# Changing a minibinder against mono-oxygenase ydhR, one residue at a time

The target is mono-oxygenase ydhR from Pseudomonadota.

Target sequence: MIVEFVQFRHPKGWSREQVLAEARTTVAKWQANDKLIRKHFLIGDDDMAGAFYIWPTREDAERAHDAAWRDGVIKRTGAPPNIRYFDLQMIIDNADGSVREFAADETQWQT

Starting minibinder sequence: RKRKKDIVLHYFEDDDGNFPIGVYDYKREVVLAAAVVSTEAEVRAVAAKYGAELERVPPGPQQ

Co-folded model of the target and the binder:
Amino acid sequence: MIVEFVQFRHPKGWSREQVLAEARTTVAKWQANDKLIRKHFLIGDDDMAGAFYIWPTREDAERAHDAAWRDGVIKRTGAPPNIRYFDLQMIIDNADGSVREFAADETQWQT
Amino acid sequence: RKRKKDIVLHYFEDDDGNFPIGVYDYKREVVLAAAVVSTEAEVRAVAAKYGAELERVPPGPQQ
Repeated sequence: MIVEFVQFRHPKGWSREQVLAEARTTVAKWQANDKLIRKHFLIGDDDMAGAFYIWPTREDAERAHDAAWRDGVIKRTGAPPNIRYFDLQMIIDNADGSVREFAADETQWQT
Repeated sequence: RKRKKDIVLHYFEDDDGNFPIGVYDYKREVVLAAAVVSTEAEVRAVAAKYGAELERVPPGPQQ
């Protein structure tokens, strides 16, 4: 189980609502990906946006975020996305009171 | 303040000529539907099904 953290700049001057409006158009694509466990859409300061993804493996993440996808981000925004990978070890969820632990992803050791 | 409709369909035309859409209810704060359709006529048909106002969005980095 891994976390993929993707960051990029949204188009200059986009509001929080405009960023979210684009995110809504992508829901069908992500729902159709049978490897994707969870995606958290994020907006930050200074024209930054991004997402946390939870994938079973790094290979699943890299298949979704391939060279063509990265080139598309550059074409539309003028900059490459920043991507980092983490081994997801444990989730504490106080909303439901659960604690979940996960096995290491073997591909994580290659970063 | 007074919005024309509570339900909005956000969409754009992608590089393949398809139309990714999201249908959102601002009153209930929930996504009602999401799809990729191949024509503007289909976009309008989905909007009519949900009673949604159409809003075109520019494509961005979120794809």

All structures here are computed, and every effect on binding is a model's judgment of a predicted interface, not a measurement.

## Round 1: Y24E

The binder's Tyr24, on its second strand, rests against the target's Arg24. With glutamate in its place, the design ranks far lower, and the starting sequence remains the incumbent.

The model finds no reliable placement for this variant. An acid beside an arginine looks attractive, but the change removes a broad aromatic face, which probably suits the flat guanidinium group and its aliphatic stem.

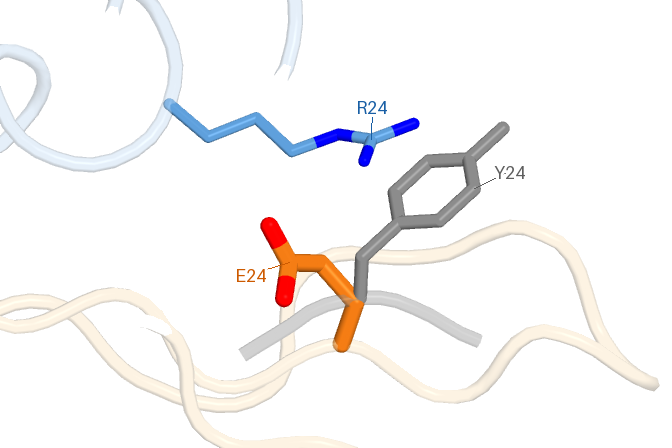
Y24E beside the target's Arg24, with the old side chain in gray, the new one in orange and target residues in blue. These views use one predicted model apiece and draw its polar contacts as dashes; a bond that most other predictions lack is treated as absent in the text.

## Round 2: A34M

Ala34, on the binder's third strand, sits against the target's Val27 and Ala28. Methionine here is strongly disfavored by the calculation.

The binding arrangement becomes too uncertain to read. Alanine lets a strand lie close to a helix, and a longer side chain may disturb that fit even though it is hydrophobic.

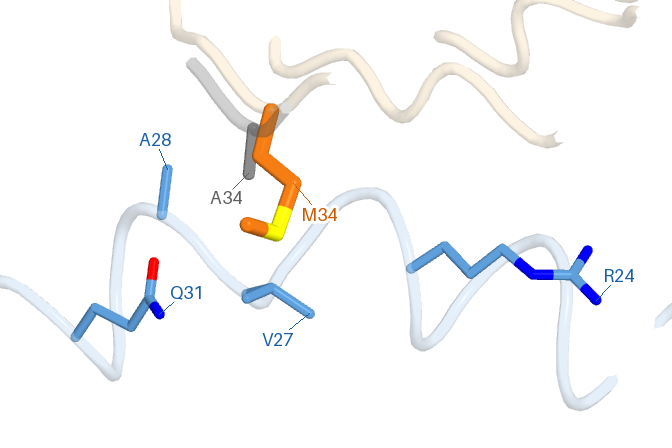
Position 34 in A34M, with the target's Arg24, Val27, Ala28 and Gln31.

## Round 3: Q63K

The binder's C-terminal Gln63 makes backbone hydrogen bonds to the target's Lys29 and Trp69. The lysine variant ranks lower and is set aside.

No trustworthy pose emerges. A positive charge near the target's Lys29 and Arg76 could be unwelcome, but there are no dependable contacts to test that idea.

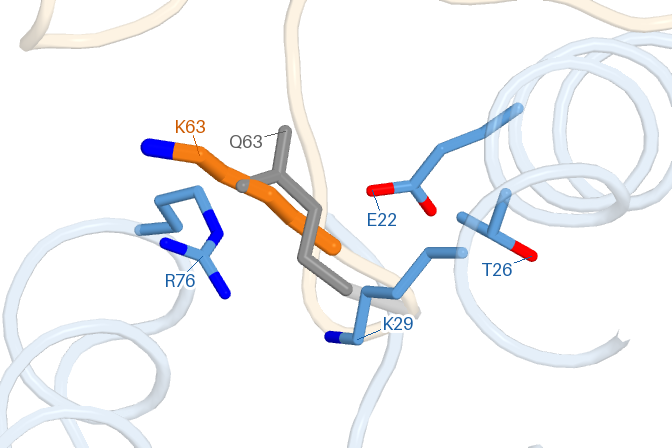
Q63K shown with Glu22, Thr26, Lys29 and Arg76 of the target.

## Round 4: H10N

His10, on the binder's first strand, lies against the target's Ala21 and Arg24. With asparagine, the modelled interface improves, and H10N becomes the incumbent.

Asn10 keeps the contact with Ala21 and hydrogen-bonds to Arg24. Its compact amide offers an oxygen acceptor, a plausible match for arginine's donors. The binder's tail may contribute too: Pro61 gains a backbone hydrogen bond to the target's Arg76, and Gln62 gains a hydrogen bond to the target's Glu22.

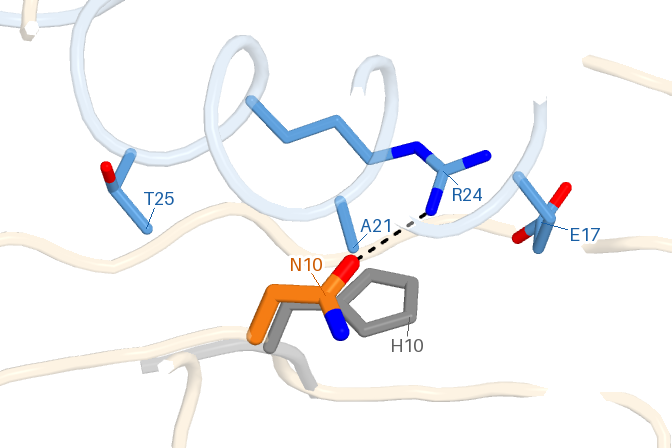
H10N alongside the target's Glu17, Ala21, Arg24 and Thr25.

## Round 5: Y26K

In the incumbent, the loop residue Tyr26 touches the target's Glu17 and hydrogen-bonds to it. Changing it to lysine leaves the ranking about the same, so tyrosine stays.

Lys26 forms no lasting contact with the target, despite the nearby acid, while the binder's Pro61 picks up the target's Pro11. The tyrosine's hold on Glu17 apparently adds little, as often happens when water competes for a polar group.

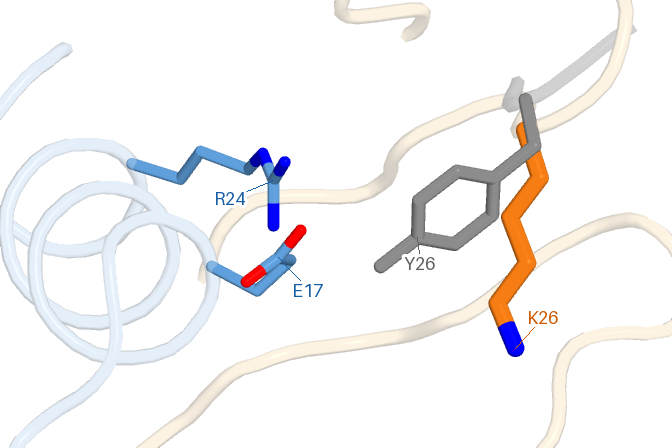
Y26K with the target's Glu17 and Arg24.

## Round 6: P20Q

Pro20, on the binder's second strand, leans on the target's Thr25. The calculation rates glutamine about equally, and the incumbent holds.

Gln20 touches the same threonine. The binder's Val57 now reaches it too, while Pro61 loses its backbone bond to the target's Arg76. This contact does not seem to need the proline ring.

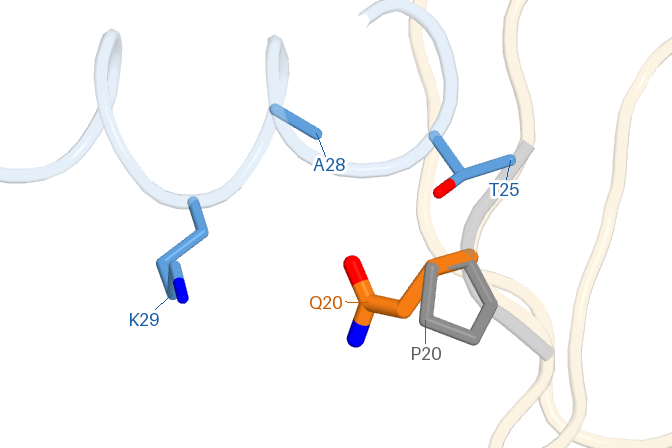
P20Q near Thr25, Ala28 and Lys29 of the target.

## Round 7: G60M

Gly60, in the binder's tail, bonds through its backbone to the target's Arg76. The methionine variant is much less likely to bind, by the model.

Met60 keeps that bond and adds contacts with the target's His10, Pro11, Trp14 and Glu22. Its neighbors, however, lose hydrogen bonds: Pro61 to Arg76, and Gln62 to Glu22. Fitting a side chain here probably shifts the tail, at a cost the added packing cannot repay.

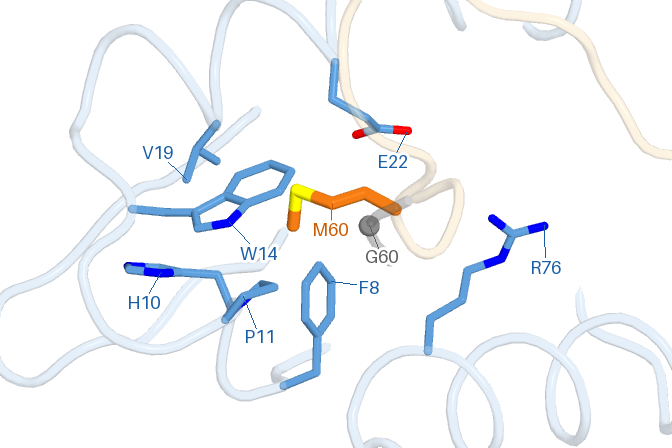
G60M among the target's Phe8, His10, Pro11, Trp14, Val19, Glu22 and Arg76.

## Round 8: A34Y

This change puts tyrosine in place of the binder's Ala34, which contacts the target's Val27 and Ala28. The design ranks lower and is not kept.

Tyr34 touches Val27 and the target's Arg24 but leaves Ala28. The binder's Arg3 gains a salt bridge to the target's Glu17, Tyr26 trades packing on Glu17 for a hydrogen bond to Arg24, and Gln62 loses a hydrogen bond to the target's Glu22. The ring seems to be accommodated only by giving up alanine's close fit.

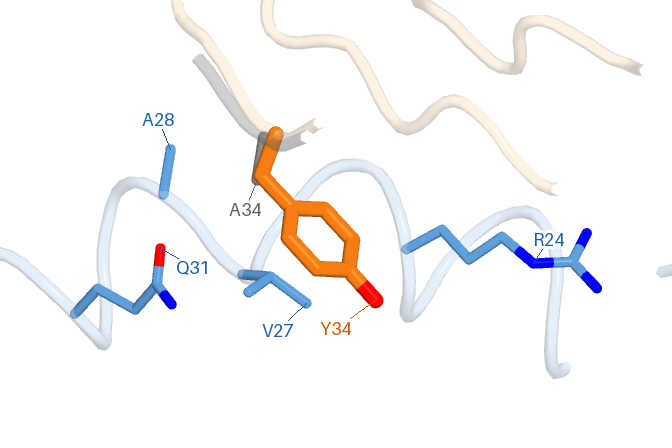
The A34Y site with the target's Arg24, Val27, Ala28 and Gln31.

## Round 9: G22I

Gly22, on the binder's second strand, only grazes the target's Arg24 and Thr25. Isoleucine sends the design far down the ranking.

The model cannot settle on a bound arrangement. What looks like room to fill may be clearance that the target's helix needs, although a branched side chain could also disturb the binder's own fold.

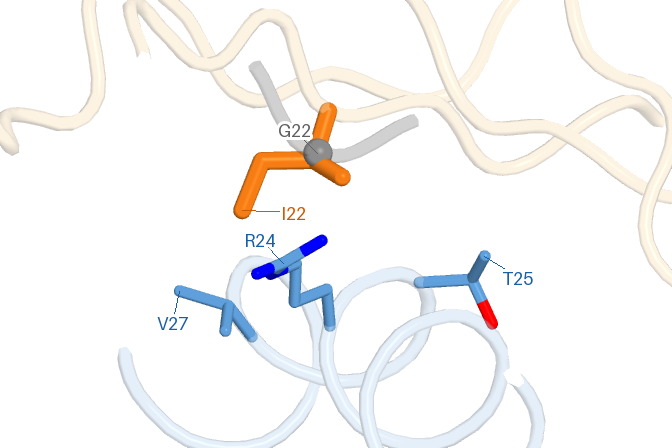
G22I opposite the target's Arg24, Thr25 and Val27.

## Round 10: Y24E

Glutamate again replaces the binder's Tyr24, which lies against the target's Arg24, this time with Asn10 present. The variant is predicted to bind far more weakly than the incumbent.

Now the contacts can be read: Glu24 touches Arg24 and forms a salt bridge with it. The binder's Tyr26 shifts toward Arg24, and Arg3 pairs with the target's Glu17. Meanwhile, the tail loses hydrogen bonds from Pro61 to the target's Arg76 and from Gln62 to its Glu22. Charge pairing is apparently a poor substitute for the ring.

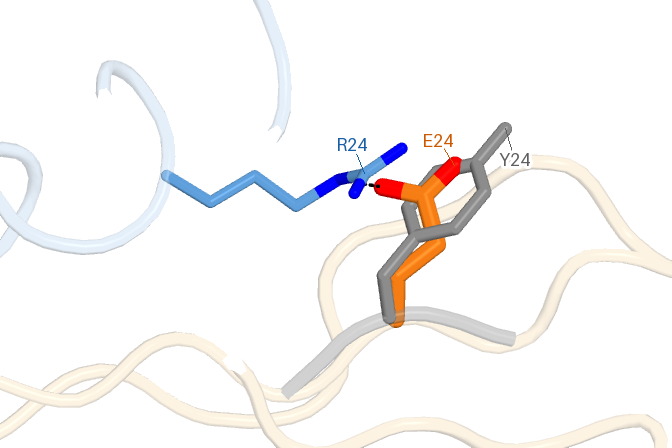
Y24E with the target's Arg24.

## Round 11: Y24M

Methionine is next to replace the binder's Tyr24 against the target's Arg24. The modelled interface deteriorates, though less sharply than with glutamate, and tyrosine is retained.

Met24 still lies on the arginine. The binder's Tyr26 bonds to Arg24 but stops packing against the target's Glu17, and Gln62 loses a hydrogen bond to the target's Glu22. A flexible nonpolar chain seems to replace only part of what a flat ring provides.

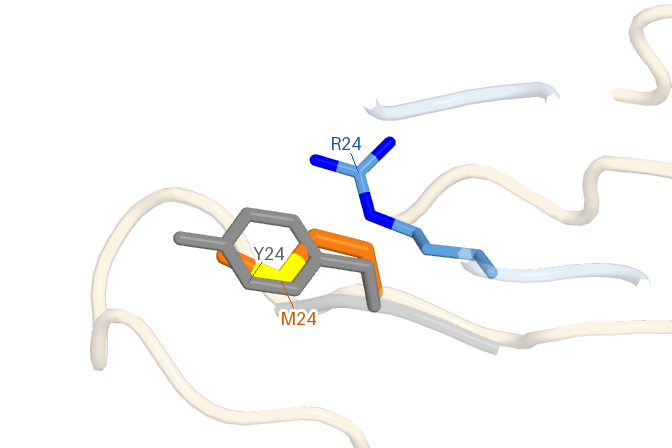
Y24M next to Arg24 of the target.

## Round 12: A34R

Arginine takes the place of the binder's Ala34, facing the target's Val27 and Ala28. The calculation heavily disfavors it.

No dependable pose is found, and a long, charged side chain is an unlikely partner for this small nonpolar patch. Every larger residue tried here ranks below alanine, although size alone cannot explain why tyrosine suffers least.

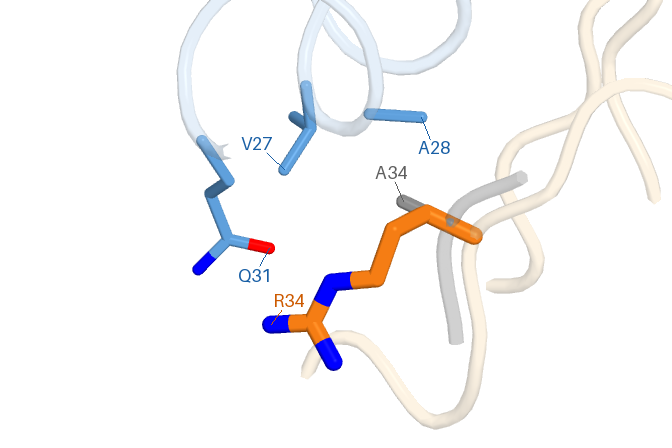
A34R with the target's Val27, Ala28 and Gln31.

## Round 13: V31F

Val31, on the binder's third strand, has no consistent contact with the target. With phenylalanine, the design is predicted to bind more tightly, and H10N/V31F becomes the incumbent.

Phe31 reaches the target's Arg24 and Val27, probably covering surface that valine is too short to meet. The binder's Tyr26 gains a hydrogen bond to Arg24, and Gln62 loses one to the target's Glu22. Those shifts also occur in lower-ranked variants, so the ring's packing is the likelier source of the gain.

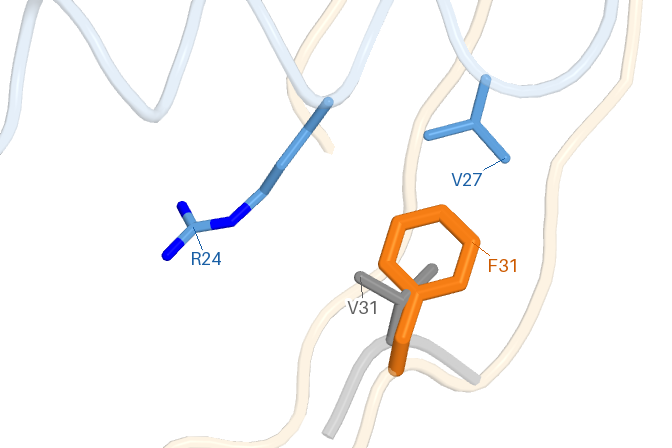
V31F beside the target's Arg24 and Val27.

## Round 14: F12R

The binder's Phe12, in a loop, rests on the target's Thr25. Arginine ranks about level with it, and the incumbent is unchanged.

Arg12 keeps the contact and adds a hydrogen bond to Thr25. The binder's Pro20 loses touch with that threonine, while Gln63 gains a backbone bond to the target's Lys29. These gains and losses may roughly cancel.

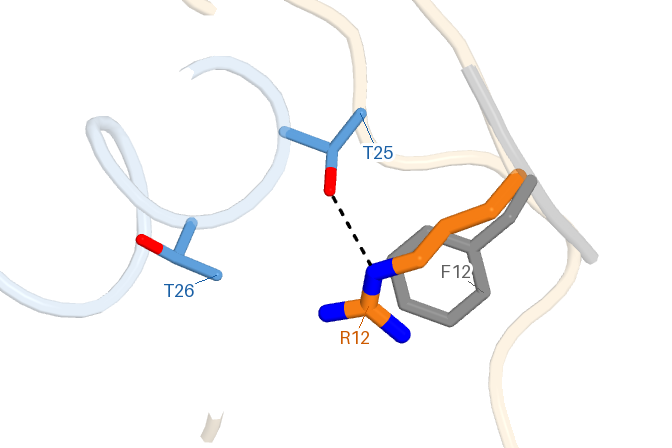
F12R with Thr25 and Thr26 of the target.

## Round 15: N10L

The binder's Asn10 touches the target's Ala21 and hydrogen-bonds to its Arg24. Leucine makes binding far less likely, by the model, so asparagine stays.

Leu10 contacts both residues but cannot make the side-chain hydrogen bond. The binder's Pro20 also parts from the target's Thr25, and Gln63 loses its bond to the target's Glu22. Histidine likewise packs here without that bond and ranks below asparagine, which suggests that the bond to Arg24 matters.

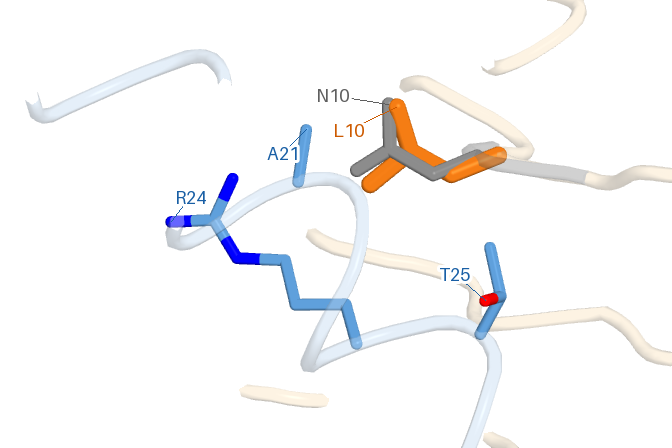
N10L facing the target's Ala21, Arg24 and Thr25.

## Round 16: G60S

In the incumbent, Gly60 makes backbone hydrogen bonds to the target's Glu22 and Arg76. With serine, the modelled interface deteriorates sharply.

Ser60 keeps the bond to Arg76, and it both touches and hydrogen-bonds to Glu22. But the binder's Gln62 loses its packing and backbone bond with Glu22, and Gln63 loses its hydrogen bond there too. Since a small polar residue and a long nonpolar one both dislodge these tail bonds, the site probably needs glycine's lack of a side chain or its backbone freedom.

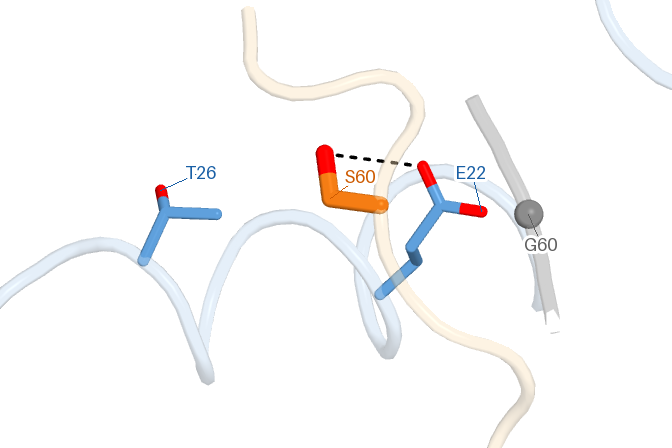
G60S with the target's Glu22 and Thr26, the old binder superimposed on the new pose.

## Round 17: P61D

The binder's Pro61 nestles against the target's Phe8 and Thr77, and its backbone bonds to the target's Arg76. Aspartate ranks far lower and is dropped.

Asp61 still touches Phe8, but it loses Thr77 and Arg76, and its backbone bonds to the target's Glu22 instead. The binder's Val57 and Gln63 stop packing on Glu22, and Gln63 bonds to the target's Thr25 and Lys29. Proline probably both shapes the tail and suits this partly nonpolar site better than a charge does.

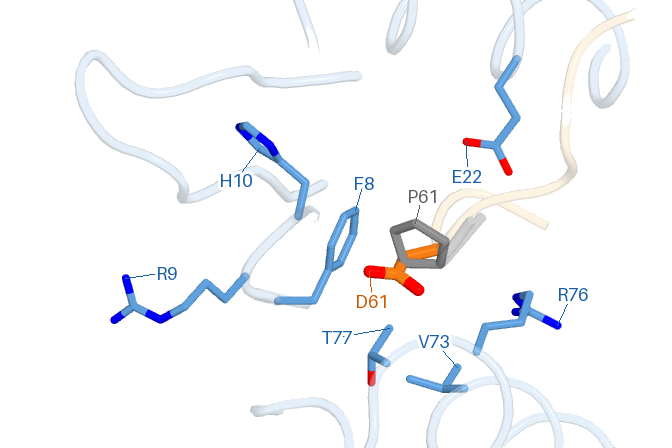
P61D among the target's Phe8, Arg9, His10, Glu22, Val73, Arg76 and Thr77.

## The resulting design: H10N/V31F

The best design overall carries H10N and V31F. It ranks far above the start, and the model is confident in its interface.

Final sequence: RKRKKDIVLNYFEDDDGNFPIGVYDYKREVFLAAAVVSTEAEVRAVAAKYGAELERVPPGPQQ

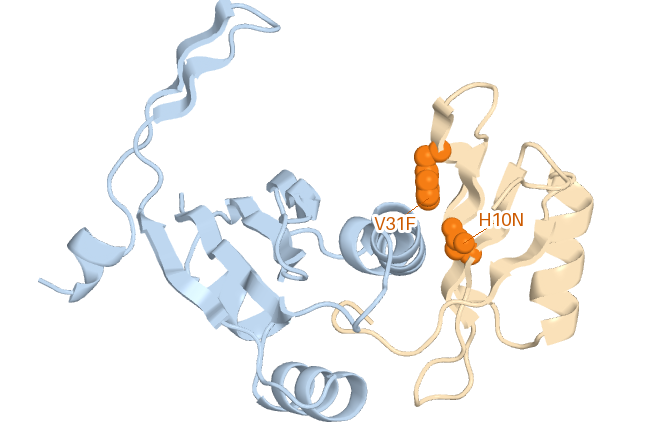
The whole final complex, with the target in pale blue, the binder in pale orange and the changed side chains as orange spheres.

## What the predictions favor against ydhR

The predictions favor a binder that surrounds the target's Arg24 with a small hydrogen-bond acceptor, Asn10, and the aromatic rings of Tyr24 and Phe31. Leucine at binder position 10 is disfavored, as are methionine and glutamate at 24, even when the glutamate makes a salt bridge.

Where the binder's strands lie close to the target's helix, small residues are preferred: Gly22 by the target's Arg24 and Thr25, and Ala34 against its Val27 and Ala28. Added bulk is rewarded at position 31, where it reaches new surface.

The binder's tail supplies another anchor, around the target's Phe8, Glu22, Arg76 and Thr77. The model favors Gly60 and Pro61, which appear to position Gln62 and Gln63 against Glu22. Side chains at 60, aspartate at 61 and lysine at 63 are best avoided.

Binder positions 12, 20 and 26 look more forgiving, though each was tested with only one alternative. Across the interface, the predictions favor new contacts that leave the close fit of the strands and the path of the tail intact.